Side-chain changes in a minibinder designed against a bacterial clan AA aspartic protease

Target protease: MFLKGHITEDLEPILNDLFILGKSGSKLPLHAILDTGFNGELALPMKLKSSSQLSPLGVKSFELANGQIVQQEIFLATLLIDKKRFPVEATLTHSTTALIGMELIRNRVSIFNLKTNKISVR

Starting minibinder, 77 residues: MEREEFSEKFLRAIDKYLKDPDHKEVLKRLLRDFKKGDDPEEGLKRFLRAVYEIAGDNNLPELAEAFKKIEDEYLKQ

Backbone model:
Amino acid sequence: MFLKGHITEDLEPILNDLFILGKSGSKLPLHAILDTGFNGELALPMKLKSSSQLSPLGVKSFELANGQIVQQEIFLATLLIDKKRFPVEATLTHSTTALIGMELIRNRVSIFNLKTNKISVR
Amino acid sequence: MEREEFSEKFLRAIDKYLKDPDHKEVLKRLLRDFKKGDDPEEGLKRFLRAVYEIAGDNNLPELAEAFKKIEDEYLKQ
């Protein structure tokens, strides 16, 4: 089992027990959604930027739905999942909710069970 | 052609010098921006920065040396 989560009354697929590595080596809890509409790996809330262990990698261009091209800073970060460290590419978001995207689960089976309100990624 | 050739060189170096499968996976994901991305030069920069960061964090000087040689060869094109 790679990731576990639950589906809220508002149909938000929230991941359980997800953390990011902090600058002091601490575990910083993430309130994160598994978002099939996000093609990256991690979108990290801006409020966690200063406390997280991030390594700048440069910038990447993204096309918005309206056709505009924007650039975002890209970082190497470390997710902590079930006592394991997973290095990931991260962008920043102004939301307080982190996003886990399709790139992180690309080679895995994901199940969204709306009868039991459970999420699993194997 | 050059992107494909050098992508293969980078992939072989990832497999040769890294043992941690999670480091291999993140580097292979970043390499796709060089191999298939719209901006291969920026993709390569992000990829190599991640390689050197992982090499430093994990005390893997042979990884850093191998990738520097491949980078130098690519930039001479």

Binder helices 2 and 3 lie across target strands bearing Leu57, Ile74, Leu76, Pro87 and Val88, bordered by charged residues including Glu41, Lys60, Lys84, Glu89 and Glu103. All structures and binding effects are computed, not measured. Each variant is built on and compared with the best design so far, called the template. Changes are in the binder, and the contact partners named for them are the target's.

V26F changes a helix 2 valine resting on Pro87 and Val88. It appears to boost predicted binding greatly and becomes the template. Phenylalanine keeps both contacts and reaches Leu76 and Glu89, probably covering a largely nonpolar patch that valine is too short to span.

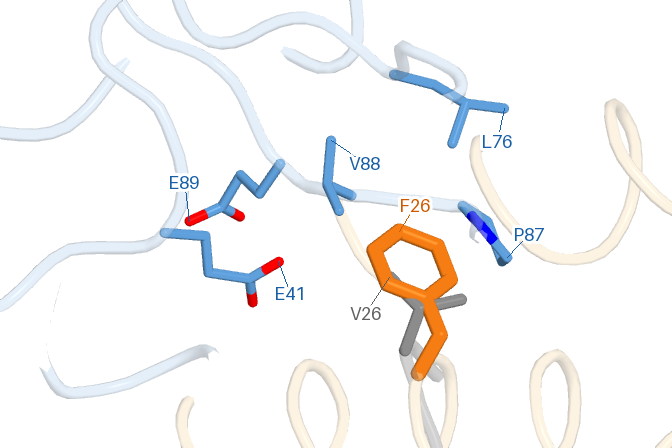
V26F near Leu76, Pro87, Val88 and Glu89, with the old side chain gray, the new one orange and target residues blue. In every panel, a dashed line is a polar contact in that particular model; only those that persist from model to model count as bonds in the text.

R46M/I54D alters helix 3, where Arg46 touches Leu57, Lys60 and Ile74, bonds to the Val59 backbone and pairs with Glu89, while Ile54 grazes Leu76. The modelled binder falls far short of the template. Methionine preserves the packing but neither polar link, and aspartate finds no steady partner. Either the lost bonds or a charge near Leu76 could be responsible.

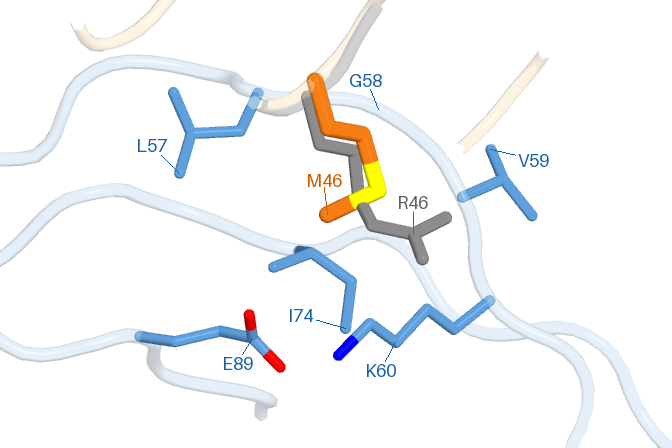
R46M near Leu57, Val59, Lys60, Ile74 and Glu89.

F26Y adds a hydroxyl to the ring covering Leu76, Pro87, Val88 and Glu89. Predicted binding comes out much weaker. The binder docks differently, with tyrosine leaving Leu76 and hydrogen-bonding to Glu41 and the Pro87 backbone. The original site may have no room or partner for a hydroxyl.

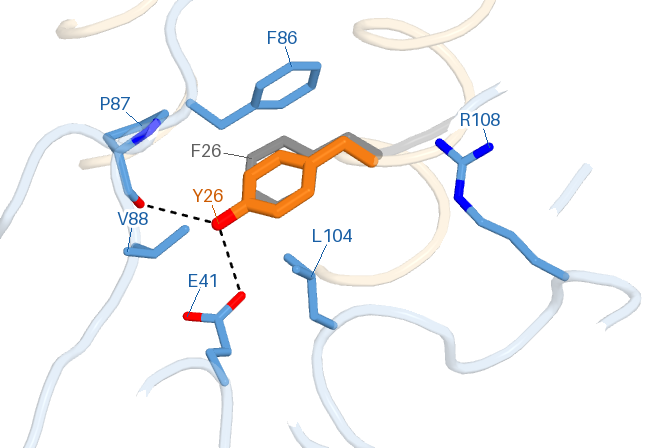
F26Y near Glu41, Pro87, Val88 and Leu104, with the old binder overlaid on the new pose.

R32H/E53P replaces a helix 2 arginine paired with Glu103 and a helix 3 glutamate that bonds to Ser55 and touches Leu76. This variant is expected to bind far less tightly. Histidine makes no lasting contact, and proline retains only Leu76. Lost bonds may contribute, as may proline's tendency to disrupt helices.

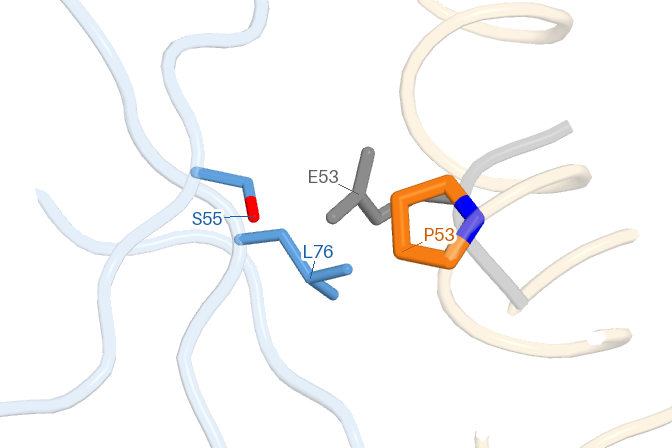
E53P near Ser55 and Leu76.

R29K/R49F changes Arg29 in helix 2, which pairs with Glu41, and Arg49 in helix 3, which lies on Leu57 and bonds to its backbone. Per the model, affinity probably changes little, and the template stays. Lysine pairs with Glu41 and Glu103 while phenylalanine meets Leu76, but the pose differs, so neither is shown to be an equivalent replacement.

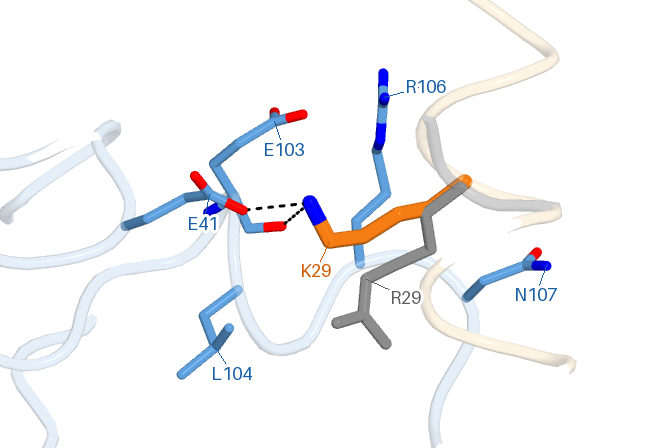
R29K near Glu41, Glu103 and Arg106, with the old binder overlaid on the new pose.

E53N shortens and neutralizes the side chain contacting Ser55 and Leu76. Predicted binding is essentially unchanged, and the change is not kept. Asparagine maintains the hydrogen bond and the Leu76 contact, suggesting that the charge is dispensable.

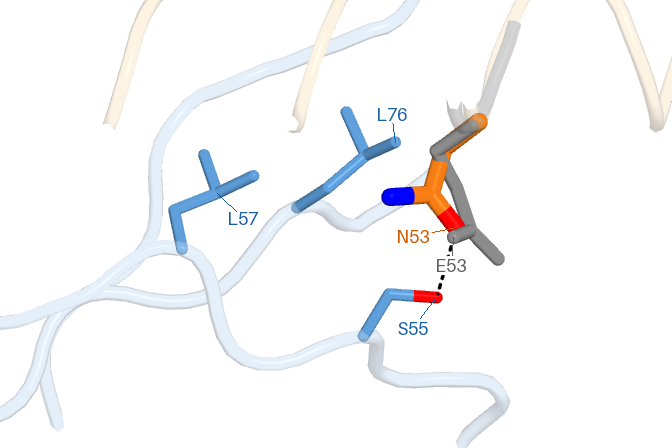
E53N near Ser55, Leu57 and Leu76.

F26S/E53D removes the ring over Leu76 and Pro87 and shortens the glutamate at Ser55. The pair appears to compromise modelled binding severely. No reliable placement emerges, so contacts cannot be read; losing the ring is a plausible but unisolated cause.

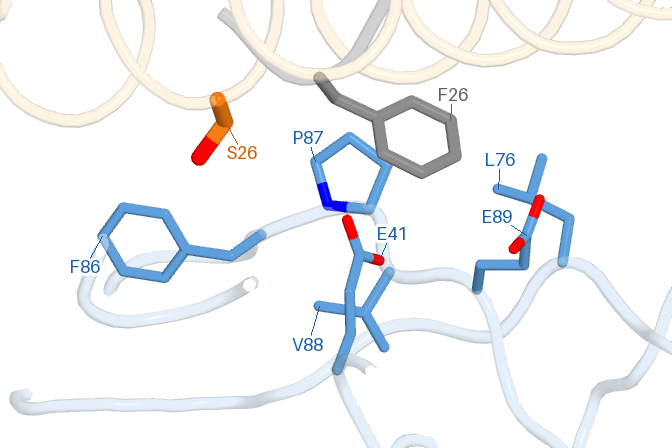
F26S with Leu76, Pro87, Val88 and Glu89.

E42M/R49L replaces a helix 3 glutamate skimming Gly58 and Val59, along with the arginine on Leu57. The binder is predicted to underperform the template. Methionine remains marginal, while leucine touches Leu57 but cannot bond to its backbone, which may explain the decline.

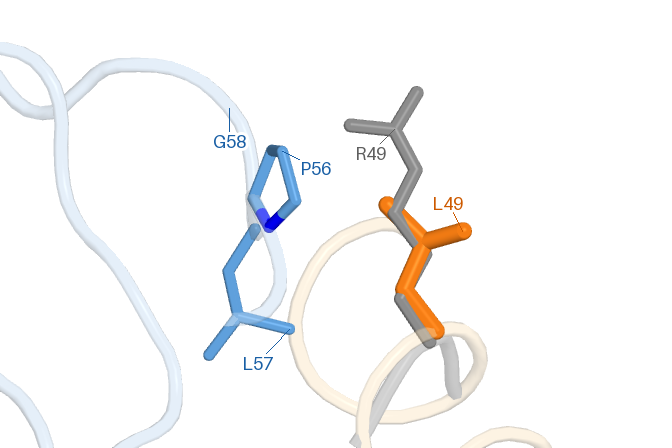
R49L near Pro56, Leu57 and Gly58.

H23F/R46Y changes a helix 2 histidine on Pro87 and the arginine spanning Leu57, Lys60, Ile74 and Glu89. Computed binding comes out stronger, and both changes enter the template. Phenylalanine adds contact with Arg85. Tyrosine covers Leu57, Gly58, Lys60 and Ile74 and hydrogen-bonds to Glu89, without placing a positive charge beside Lys60. Binder Arg29 gains salt bridges to Glu89 and Glu103, while binder Arg32 loses its own. Broader packing and less repulsion may both help, but the credit cannot be divided.

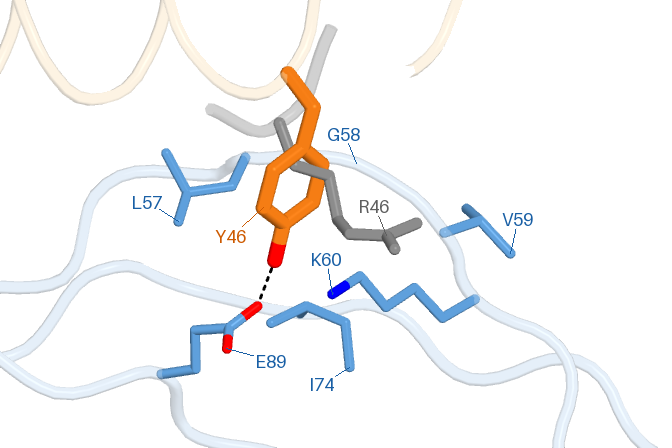
R46Y near Leu57, Gly58, Lys60, Ile74 and Glu89.

D22E/R49W alters a helix 2 aspartate that pairs with Lys84 and touches Phe86, plus the arginine bonded to Leu57. The variant should, by prediction, bind less tightly. Glutamate loses the salt bridge, tryptophan bonds to the Pro56 backbone instead, and binder Tyr46 leaves Ile74. The bulky indole may disturb neighboring packing.

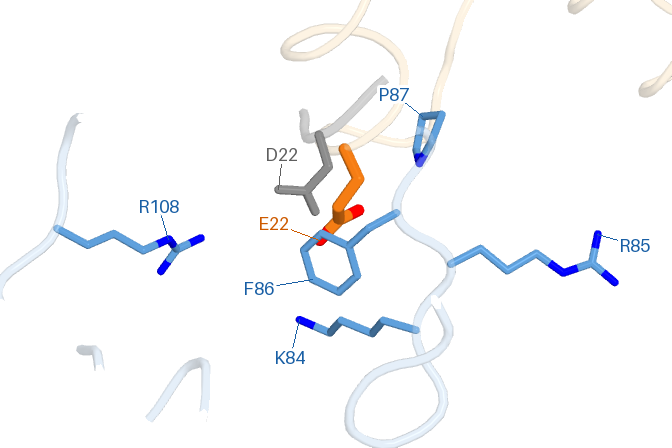
D22E near Lys84, Phe86 and Arg108.

E25M/E53A removes two glutamates, one in helix 2 brushing Asn107 and the other bonded to Ser55. Per the model, this probably raises affinity, and the variant becomes the template. Methionine stays peripheral. Alanine gives up Ser55 and rests on Leu76, as binder Ile54 now does, while binder Asp57 bonds to target Gln53 and Arg85. A small, helix-favoring residue may let helix 3 settle closer, though E25M could contribute.

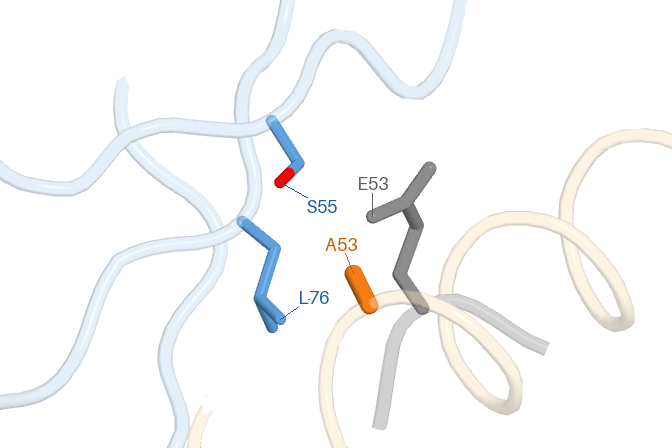
E53A near Ser55 and Leu76.

D33E lengthens a helix 2 aspartate that hardly reaches Lys60. Predicted binding is about the same, so the template stands. Glutamate forms a salt bridge with Lys60 but also approaches Glu89, and attraction and repulsion may cancel.

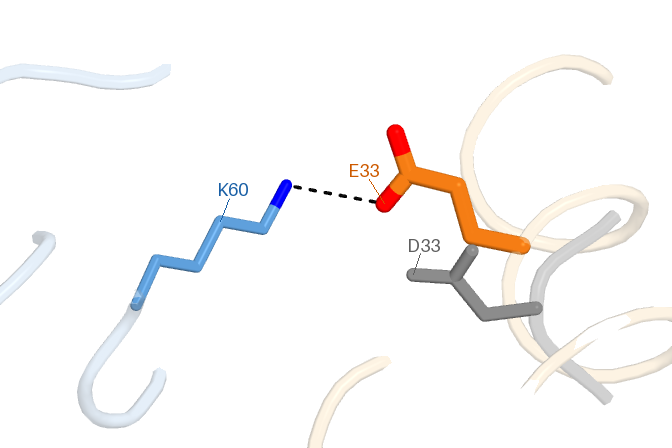
D33E near Lys60.

F23E/N58P replaces the ring on Arg85 and Pro87 and a helix 3 asparagine bonded to Arg85. The pair appears to weaken computed binding. Both positions lose Arg85, and binder Asp57 loses its hydrogen bonds. Reduced packing, proline distorting the helix end, or both could be the cause.

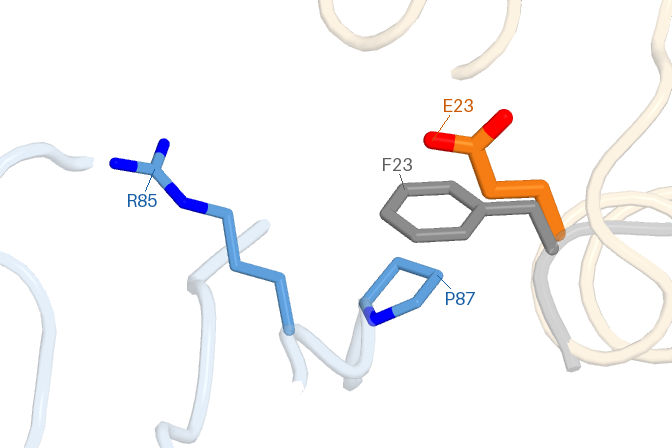
F23E near Arg85 and Pro87.

A50G removes a helix 3 methyl group at the fringe of Leu57 and Leu76. The modelled binder matches the template, which is retained. Glycine is similarly marginal, suggesting that the methyl contributes little.

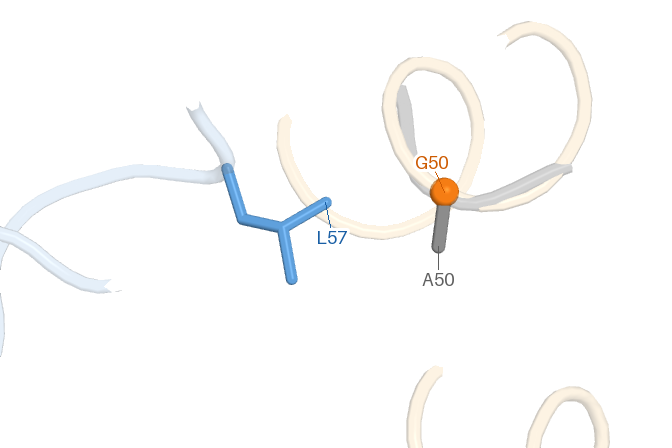
A50G near Leu57.

F10G/D22E changes a helix 1 residue without steady target contact and the aspartate now paired with Lys84 and Arg108. Predicted binding comes out about equal, and neither change is adopted. Glycine also makes no steady contact, and glutamate keeps Lys84 and Phe86, apparently enough here. This says little about whether the binder would fold without Phe10.

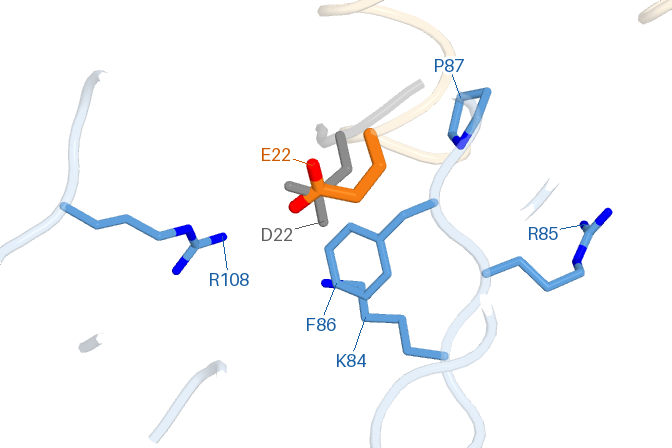
D22E near Lys84, Phe86 and Arg108.

D22L/F26M replaces that same aspartate and the ring spanning Leu76 to Glu89. The variant is expected to bind much less tightly. Leucine keeps Phe86 but forfeits both salt bridges, and methionine no longer reaches Glu89. Nonpolar character alone seems insufficient for at least one of these positions.

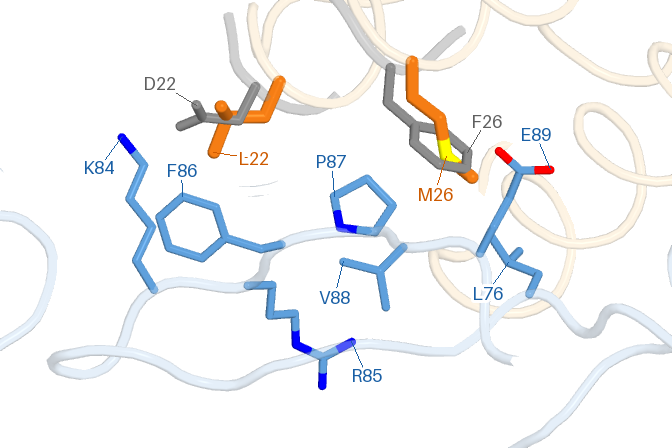
D22L/F26M near Leu76, Lys84, Phe86, Pro87 and Glu89.

Y46K replaces the tyrosine covering Leu57, Gly58, Lys60 and Ile74 and bonded to Glu89. Per the model, affinity probably drops sharply. Lysine pairs with Glu89 and keeps Leu57 and Ile74 but loses Gly58 and Lys60, while binder Arg29 loses two salt bridges. A new ion pair apparently cannot substitute for the ring's broad coverage.

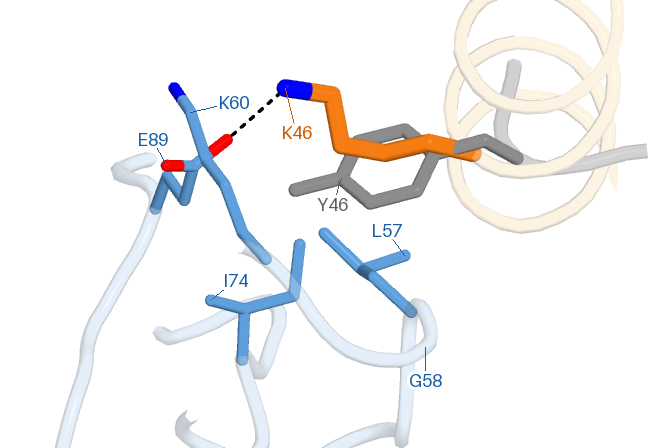
Y46K near Leu57, Gly58, Lys60, Ile74 and Glu89.

F23Y adds a hydroxyl to the ring on Arg85 and Pro87. Predicted binding is practically unaltered, leaving the template in place. Tyrosine keeps both contacts, so this site probably has room for the hydroxyl that position 26 does not tolerate.

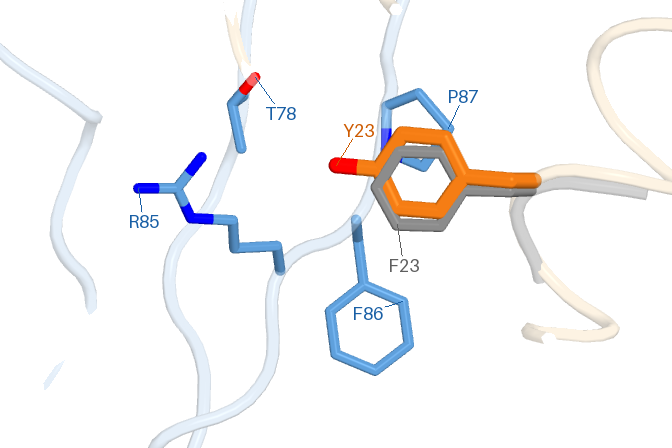
F23Y near Thr78, Arg85 and Pro87.

F23Y/R49N combines that change with replacement of the arginine on Leu57. The pair appears neutral in the model and is not carried forward. Tyrosine again contacts Arg85 and Pro87, and asparagine preserves both the Leu57 packing and its backbone bond, suggesting that position 49 needs no charge.

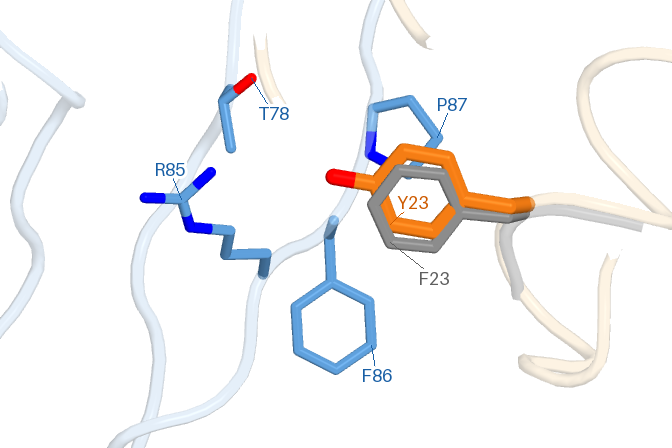
F23Y near Arg85, Phe86 and Pro87.

The best design overall is H23F/E25M/V26F/R46Y/E53A, which has a confidently modelled interface and is predicted to bind far better than the start.

Final sequence: MEREEFSEKFLRAIDKYLKDPDFKMFLKRLLRDFKKGDDPEEGLKYFLRAVYAIAGDNNLPELAEAFKKIEDEYLKQ

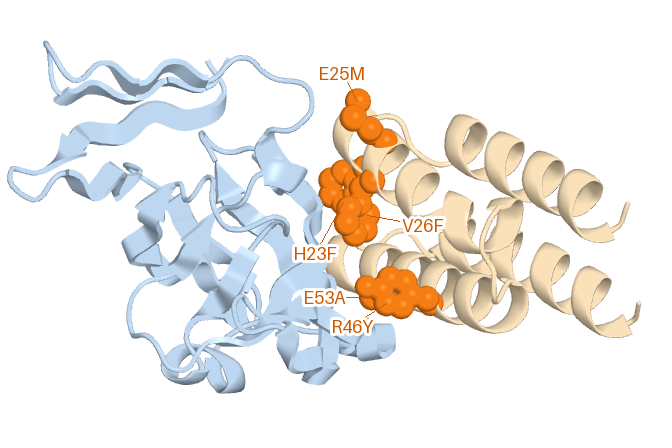
The final complex, with the target pale blue, the binder pale orange and side chains differing from the start as orange spheres.

The predictions favor an interface carried by aromatic rings: phenylalanine at binder position 26 over target Leu76, Pro87 and Val88, tyrosine at 46 across target Leu57, Lys60 and Ile74 with a bond to Glu89, and phenylalanine or tyrosine at 23 against target Arg85 and Pro87. Around them, the favored design has an acid at 22 facing target Lys84, arginine at 29 among the target's glutamates, a hydrogen-bond donor at 49 for the target Leu57 backbone, and nonpolar Ala53 and Ile54 on target Leu76.

The predictions most clearly disfavor tyrosine at 26 and lysine at 46. On the weaker evidence of paired changes, they also argue against serine or methionine at 26, leucine at 22, leucine or tryptophan at 49, acids at 23 or 54, and proline in helix 3.